Shaping a minibinder against an Aha1-like domain

The starting design is a 63-residue minibinder directed at an Activator of Hsp90 ATPase homologue 1/2-like C-terminal domain-containing protein.

Target sequence: MTLIKSPVARATMLIRRPVEEVFNAFVDPTVTTRFWFSRSSGQLAPGKTVTWYWDQYGVSGEVTVTALEKNQRIAIEWPTPVEWTFTPKGNDTTFVSIVASGFTGTDDEKVAQALDSTEGFNLVISACKALLEHGIDLQLISDKNPDAAVSGT

Starting binder: MRRYTREVMEALLRLKGVEARPGDKLVPQASAPGALYVKLERDGRVLRVFMPAEEVREVLRSQ

Structure prediction before any mutation:
């Protein structure tokens, strides 16, 4: 495949909760671990590097925070750029946009990265919506690939 | 028990034309959701090799 532009992964979702709650869900690991990764080495803070763990898969990743604008924006490198934006839409609702970019390698590899990340971020944002609006832990991330799950964790 | 052993990571790297050496440190790491890479550390330098999810599943099935 030959690309004219570098592909991006994108997920968007209206979450019917106040922007302060929606933003906090992605910053505070006591909330985030209910719908995404299973452990974090710490809370996100500007310039800080934290480790996110998916114990259900036996993997981890390092995340460096490049911007943290309260109730508005999160930017990280993981290892390539990921950006959240949070837009209040009235009536205590929040429009969330997640964009991952900067994929590397051949054009086919960039497309594979964008497809995998689009799938993953859409599952994450959907699980977040279910948790915040309805108090339901969907376990979408653990159930995405049961054959890769680590036994006994 | 599906874990990313050194043997699995070496197989993944070979799919991308990368040959690990005995002294290399190999670490499976998550990037953006749904993406895996193998981090190869050699002589203080780091190479990150992205692994598409379907290729990871195929290697794990062959183990």
């Amino acid at each position: 495949m030959t690309l004219i532009k570098s592909p991006v992964a994108r997920a968007t979702m209206l979450i019917r909760r106040p922007v302060e709650e929606v933003f906090n869900a992605f910053v505070d690991p006591t909330v985030t671990t209910r719908f995404w990764f299973s452990r974090s080495s710490g809370q996100l803070a500007p310039g800080k590097t934290v480790t996110w763990y998916w114990d259900q898969y036996g993997v981890s990743g390092e995340v460096t925070v490049t911007a943290l604008e309260k109730n508005q924006r999160i930017a990280i490198e993981w290892p390539t750029p990921v950006e959240w934006t949070f837009t209040p839409k009235g009536n205590d609702t929040t429009f969330v946009s997640i964009v991952a970019s900067g994929f590397t390698g051949t054009d086919d590899e960039k497309v594979a990265q964008a497809l995998d990340s689009t799938e993953g971020f859409n599952l994450v944002i959907s699980a977040c919506k279910a948790l915040l609006e309805h108090g339901i832990d969907l376990q979408l991330i653990s159930d995405k690939n049961p054959d890769a799950a680590v036994s006994g964790t | 028990m599906r874990r990313y052993t050194r043997e699995v990571m070496e197989a993944l790297l070979r799919l991308k034309g990368v040959e690990a050496r005995p002294g290399d440190k190999l670490v499976p790491q998550a990037s953006a959701p749904g993406a895996l890479y193998v981090k190869l550390e050699r002589d203080g330098r780091v190479l990150r090799v992205f692994m598409p999810a379907e290729e990871v599943r195929e290697v794990l099935r062959s183990q």

The binder's first strand lies along the target, with Ala30 and Ala32 forming backbone hydrogen bonds to target Ser60 and Trp78. Binder Pro33 nestles among target residues including Trp36, Trp78 and Phe121, while binder Tyr37, Arg48 and Phe50 cover a patch around target Pro79 and Gln113. All structures and binding effects described here are computed, not measured in a laboratory.

Each variant is built on and compared with the template, the best design so far. Replaced residues belong to the binder, and the partners they touch belong to the target.

1. Arg57Ile replaces an arginine in the second helix that lies near the like charge of Lys144. The bottom line is improved predicted binding, and the variant becomes the template. Ile57 rests against Asp147 and Ala148, and the pose shifts, letting binder Arg3 hydrogen-bond to the target backbone. Relief of charge repulsion and the new packing probably both contribute.

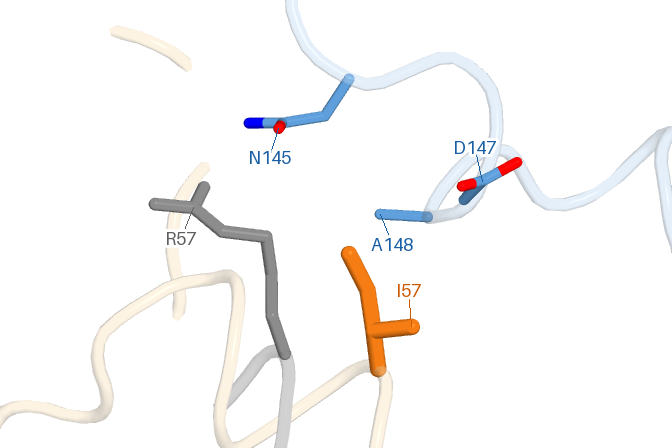
Arg57Ile near target Asn145, Asp147 and Ala148, with the old side chain gray, the new one orange and target residues blue. These views use one predicted model apiece and draw its polar contacts as dashes; a bond that most other predictions lack is treated as absent in the text.

2. Consider Tyr4Ile, Phe50Gln and Ile57Thr together. Tyr4 touches Gly58 and Val59, Phe50 covers Ala112, Gln113 and Asp116, and Ile57 meets Asp147 and Ala148. The combination greatly hurts predicted binding and is discarded. No reliable pose emerges. Lost nonpolar surface is a plausible cause, but no single replacement can be blamed.

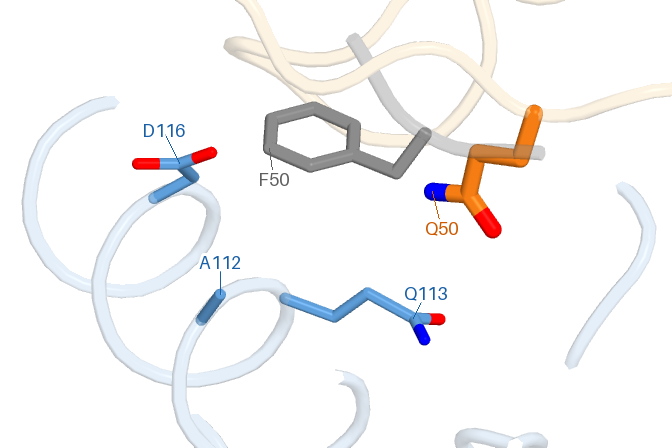
Phe50Gln beside target Ala112, Gln113 and Asp116.

3. Tyr37Trp, Phe50Ile and Arg61Glu alter, respectively, a hydrogen bond to Gln113, the ring over Ala112, Gln113 and Asp116, and a salt bridge with Asp147. This variant is expected to bind far more loosely, so the template stands. Trp37 touches Gln113 without the hydrogen bond, Ile50 only grazes Asp116, and Glu61 finds no lasting partner. Any of these losses could matter.

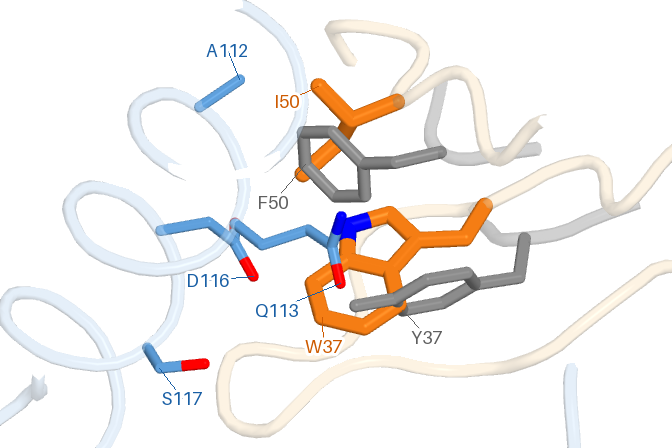
Phe50Ile and Tyr37Trp with target Ala112, Gln113, Asp116 and Ser117.

4. Arg48Glu, Phe50Asp and Arg61Asp put acids at positions that contact Pro79, the helix bearing Asp116, and Asp147. Here predicted binding falls sharply, and the variant is dropped. Its placement on the target is uncertain. Repulsion from the target's aspartates is plausible, although the replacements are not separated.

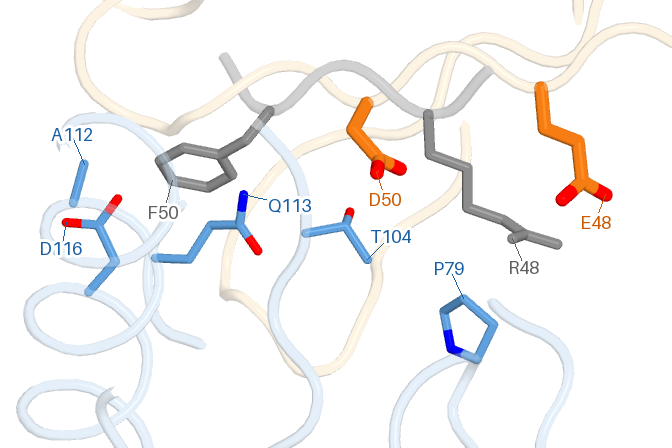
Phe50Asp and Arg48Glu near target Pro79, Ala112, Gln113 and Asp116.

5. Ala32Gln lengthens a first-strand residue that touches Trp78 and Phe121 and whose backbone now hydrogen-bonds to Trp36 and Trp54. The result is much stronger predicted binding, and this becomes the template. Gln32 reaches Asp116, Ser117 and Gly120, while binder Pro33 moves over to Tyr57 and Ile141 and forms a backbone hydrogen bond to Asn145. The longer side chain appears to fill space along the target helix and reseat the adjoining loop.

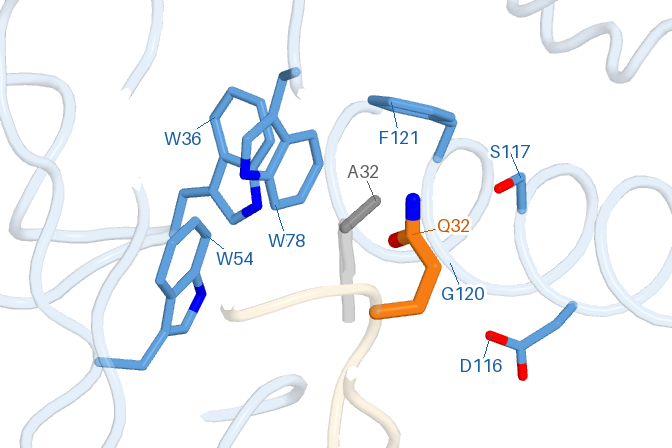
Ala32Gln among target Trp36, Trp78, Asp116, Ser117 and Gly120.

6. Take next Glu7Arg, Gln29Glu and Ser31Arg. Glu7 has no consistent partner, Gln29 brushes Val59 and Ser60, and Ser31 brushes Trp78 and Asp116. The set leaves predicted binding essentially unchanged and is not kept. Arg31 lies against Trp78 and hydrogen-bonds to its backbone and to Ser117, while Arg7 and Glu29 add no contacts. New hydrogen bonds need not bring a net gain.

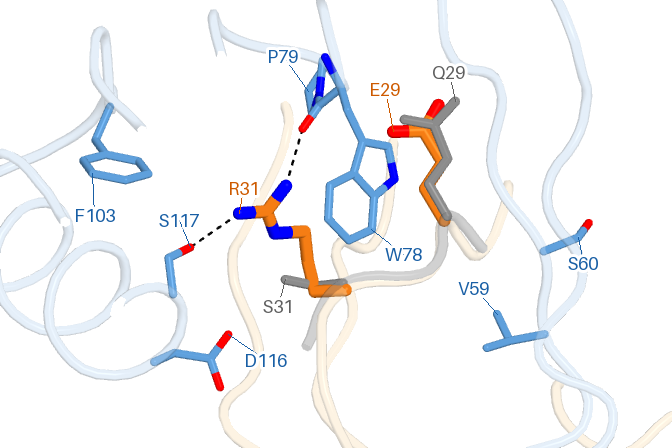
Ser31Arg and Gln29Glu with target Val59, Ser60, Trp78 and Ser117.

7. Tyr37Phe removes the hydroxyl from a second-strand residue that contacts Pro79 and hydrogen-bonds to Gln113. The variant is predicted to be far looser than the template and is set aside. Phe37 scarcely reaches Gln113, and binder Gln32 loses Asp116 and Gly120. The hydroxyl probably anchors the ring and helps position the wider interface.

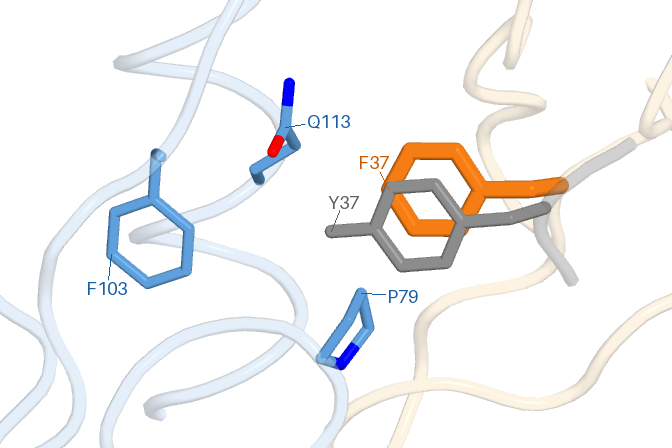
Tyr37Phe near target Pro79, Phe103 and Gln113.

8. Arg2Pro changes an N-terminal residue with no regular target contact. Here computed binding holds steady, and the template is retained. Proline also stays clear of the target, which likely explains the tolerance.

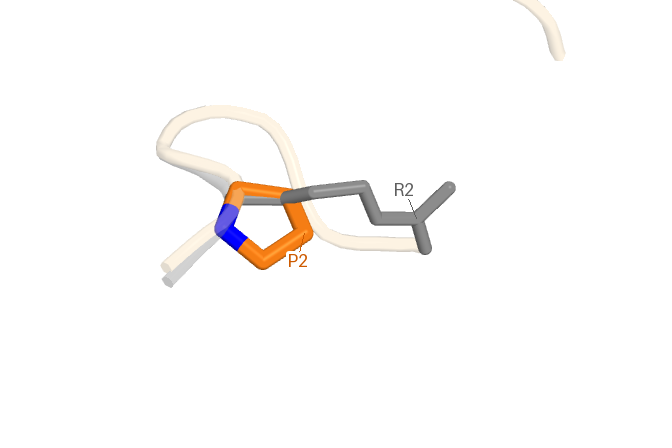
Arg2Pro, with no target residue near enough to show.

9. Arg48Tyr exchanges a third-strand side chain lying on Pro79 for an aromatic one. The outcome is poorer predicted binding, so arginine stays. Tyr48 still touches Pro79, and binder Gln29 gains contacts with Gly61 and Glu62. These contacts do not explain the decline.

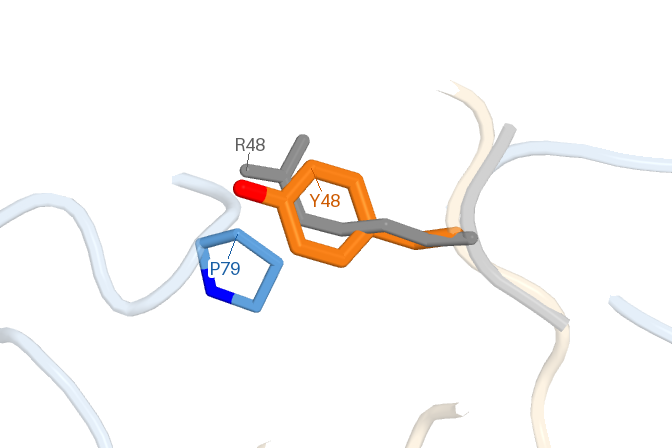
Arg48Tyr beside target Pro79.

10. Consider Gln29Glu and Ser31Arg again, now with Pro33Ala. Gln29 and Ser31 touch the target only lightly, whereas Pro33 meets Tyr57, Ile141, Lys144 and Asn145. The combination helps predicted binding, and all three replacements enter the template. Arg31 engages Trp78 and Ser117 as in variant 6. Ala33 gives up Ile141 but keeps the other partners, and binder Gln32 now hydrogen-bonds to Trp36 and rests on Trp78. Removing the proline ring may let the strand settle, but Pro33Ala is not tested alone, and variant 6 also carried Glu7Arg.

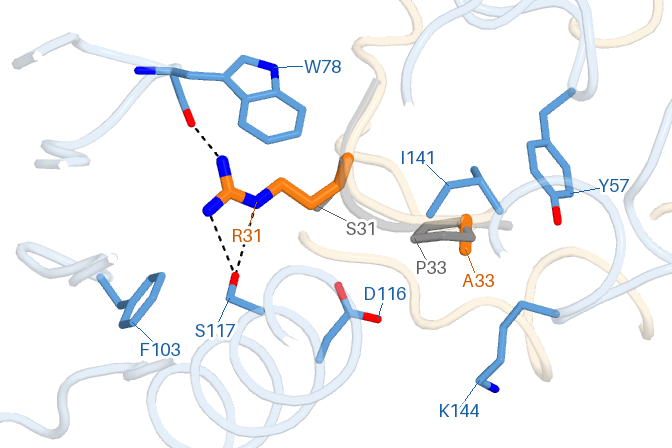
Pro33Ala and Ser31Arg with target Tyr57, Trp78, Ser117, Ile141 and Lys144.

11. Leu36Ile reshapes a second-strand residue that has no stable target partner. In the model its binding is indistinguishable from that of the template, which stays. Ile36 reaches Val59, but the added contact seems to be worth little.

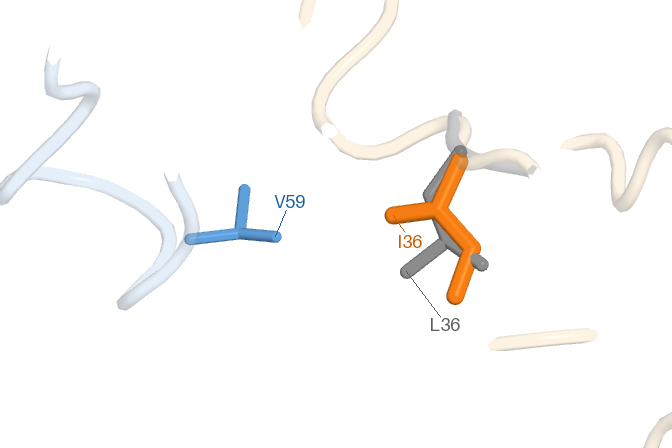
Leu36Ile next to target Val59.

12. Ala30Val enlarges a residue tucked against Trp54, Val59 and Ser60, whose backbone hydrogen-bonds to Ser60 and Trp78. Here predicted binding drops steeply, and alanine is retained. Val30 keeps the packing and the Ser60 bond but loses the bond to Trp78, while binder Ala33 leaves Tyr57. The branched side chain is probably too bulky for the strand to sit as before.

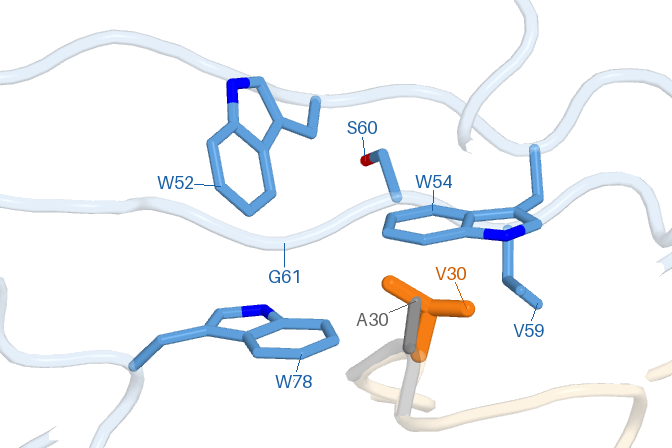
Ala30Val among target Trp54, Val59, Ser60 and Trp78.

13. Met51Leu alters a third-strand residue without a lasting target contact. On balance, predicted binding is unaffected, and the template stands. Leu51 likewise has no partner, as might be expected of a conservative change outside the interface.

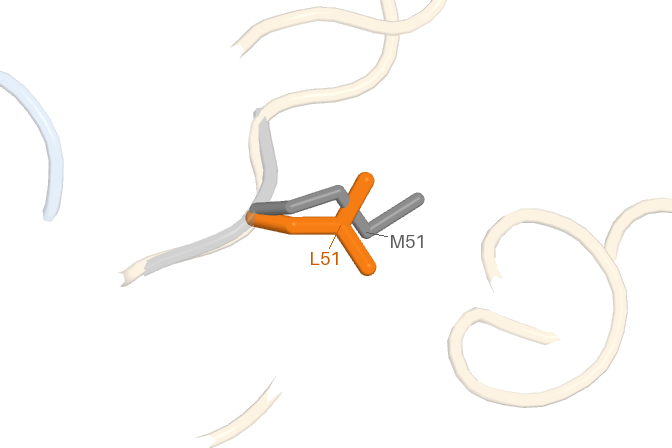
Met51Leu, with no target residue close enough to draw.

14. Now take Arg31Ile, Arg48Glu and Ile57Leu. Arg31 engages Trp78 and Ser117, Arg48 lies on Pro79, and Ile57 meets Asp147 and Ala148. Together they severely hurt predicted binding and are discarded. The model finds no dependable pose. Isoleucine cannot make the side-chain hydrogen bonds of Arg31, and Arg48Glu also appeared in variant 4, but neither is isolated as the cause.

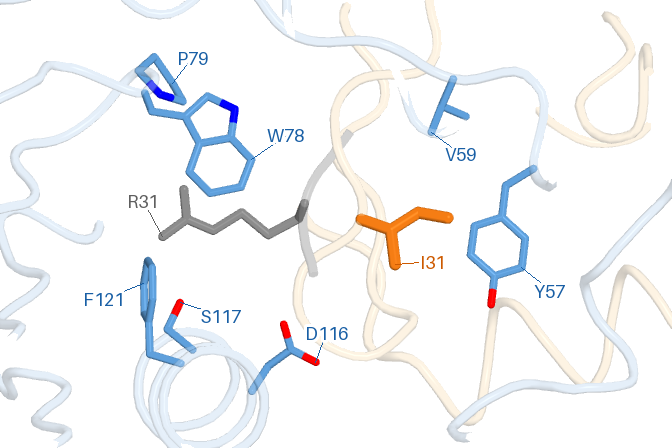
Arg31Ile near target Trp78, Pro79, Asp116 and Ser117.

15. Tyr4Phe removes the hydroxyl from a loop residue resting on Val59. Its expected binding matches that of the template, so it is not adopted. Phe4 only skims Tyr57, Gly58 and Val59. Unlike the hydroxyl of binder Tyr37, this one has no hydrogen bond to the target and appears dispensable.

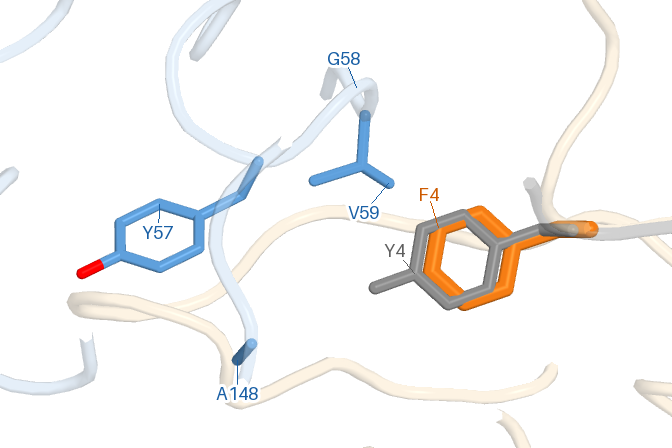
Tyr4Phe beside target Tyr57, Gly58 and Val59.

16. Met1Glu places an acid at the N-terminus, where methionine has no settled contact. Here modelled binding stays level, and the template is unchanged. Glu1 also finds no partner and is probably too remote to matter.

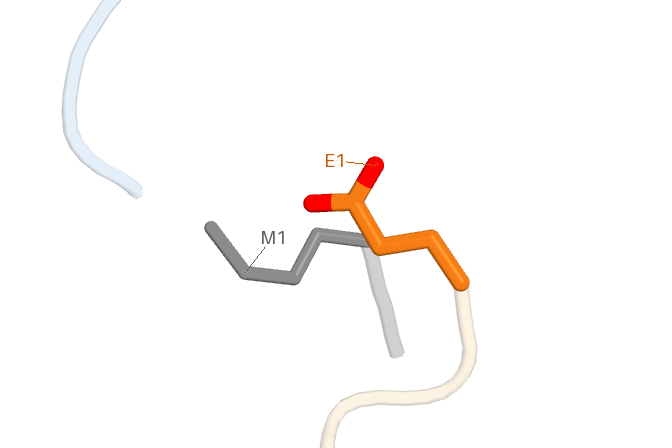
Met1Glu, with no target residue in range.

17. Leu15Lys introduces a charge at a first-helix position that does not consistently touch the target. The net result is no appreciable change in predicted binding, and leucine stays. Lys15 also remains outside the interface, the likely reason.

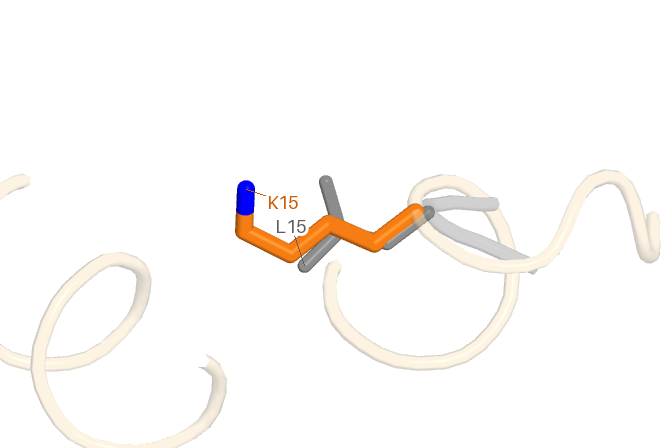
Leu15Lys, with no target residue nearby to display.

18. Consider Gly34Thr, at a loop position in faint contact with Tyr57 and Ala148. It hurts predicted binding and is not kept. Thr34 presses against both residues and against Asn145, to which it hydrogen-bonds, but binder Ala33 loses Lys144, Ala53 loses Asn145 and Ile57 loses Asp147. The added side chain seems to win its contacts by displacing its neighbors.

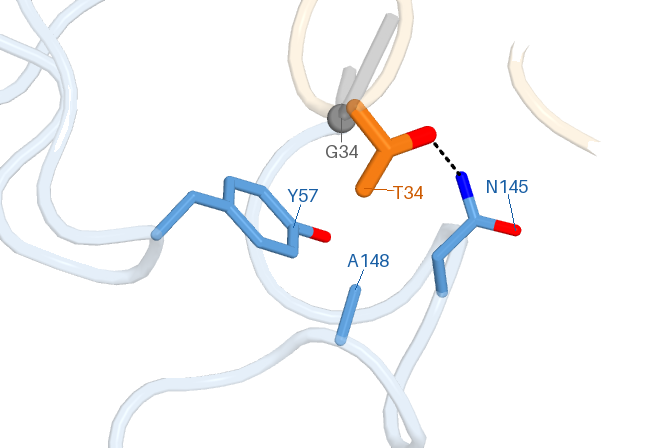
Gly34Thr with target Tyr57, Asn145 and Ala148.

The best design is variant 10, which carries Gln29Glu, Ser31Arg, Ala32Gln, Pro33Ala and Arg57Ile. It has a confidently modelled interface and is predicted to bind far better than the starting design.

Final binder: MRRYTREVMEALLRLKGVEARPGDKLVPEARQAGALYVKLERDGRVLRVFMPAEEVIEVLRSQ

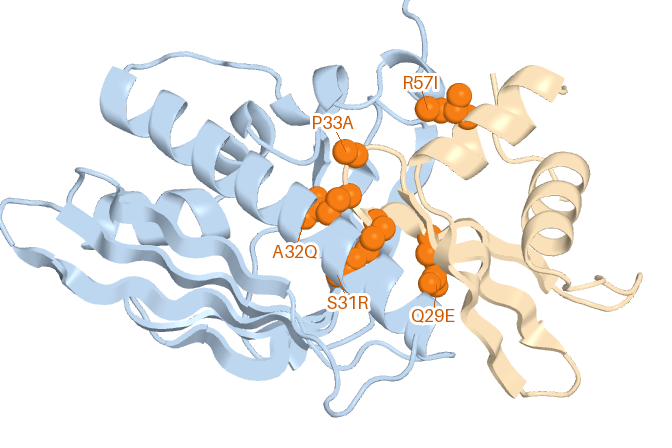
The whole final complex, with the target pale blue, the binder pale orange and side chains that differ from the start shown as orange spheres.

For this target, the predictions favor a closely seated first strand running from target Ser60 past Trp78. Binder position 30 is best left as alanine, position 32 benefits from the reach of glutamine, and position 34 prefers glycine to threonine. Arg31 and Ala33 are supported only as part of a combination with Glu29.

Around target Pro79 and Gln113, the predictions favor binder Tyr37 with its hydroxyl, and arginine over tyrosine at position 48. Near target Lys144, Asp147 and Ala148, they favor nonpolar isoleucine over arginine at binder position 57. The ring of binder Phe50 and the salt bridge from Arg61 also look worth keeping, although each is replaced only alongside other residues.

The models argue against added bulk at binder positions 30 and 34, a positive charge beside target Lys144 and, less certainly, acids at binder positions 48, 50 and 61. The replacements tried outside the interface make little predicted difference, and a new contact seems to offer little if it unseats those already in place.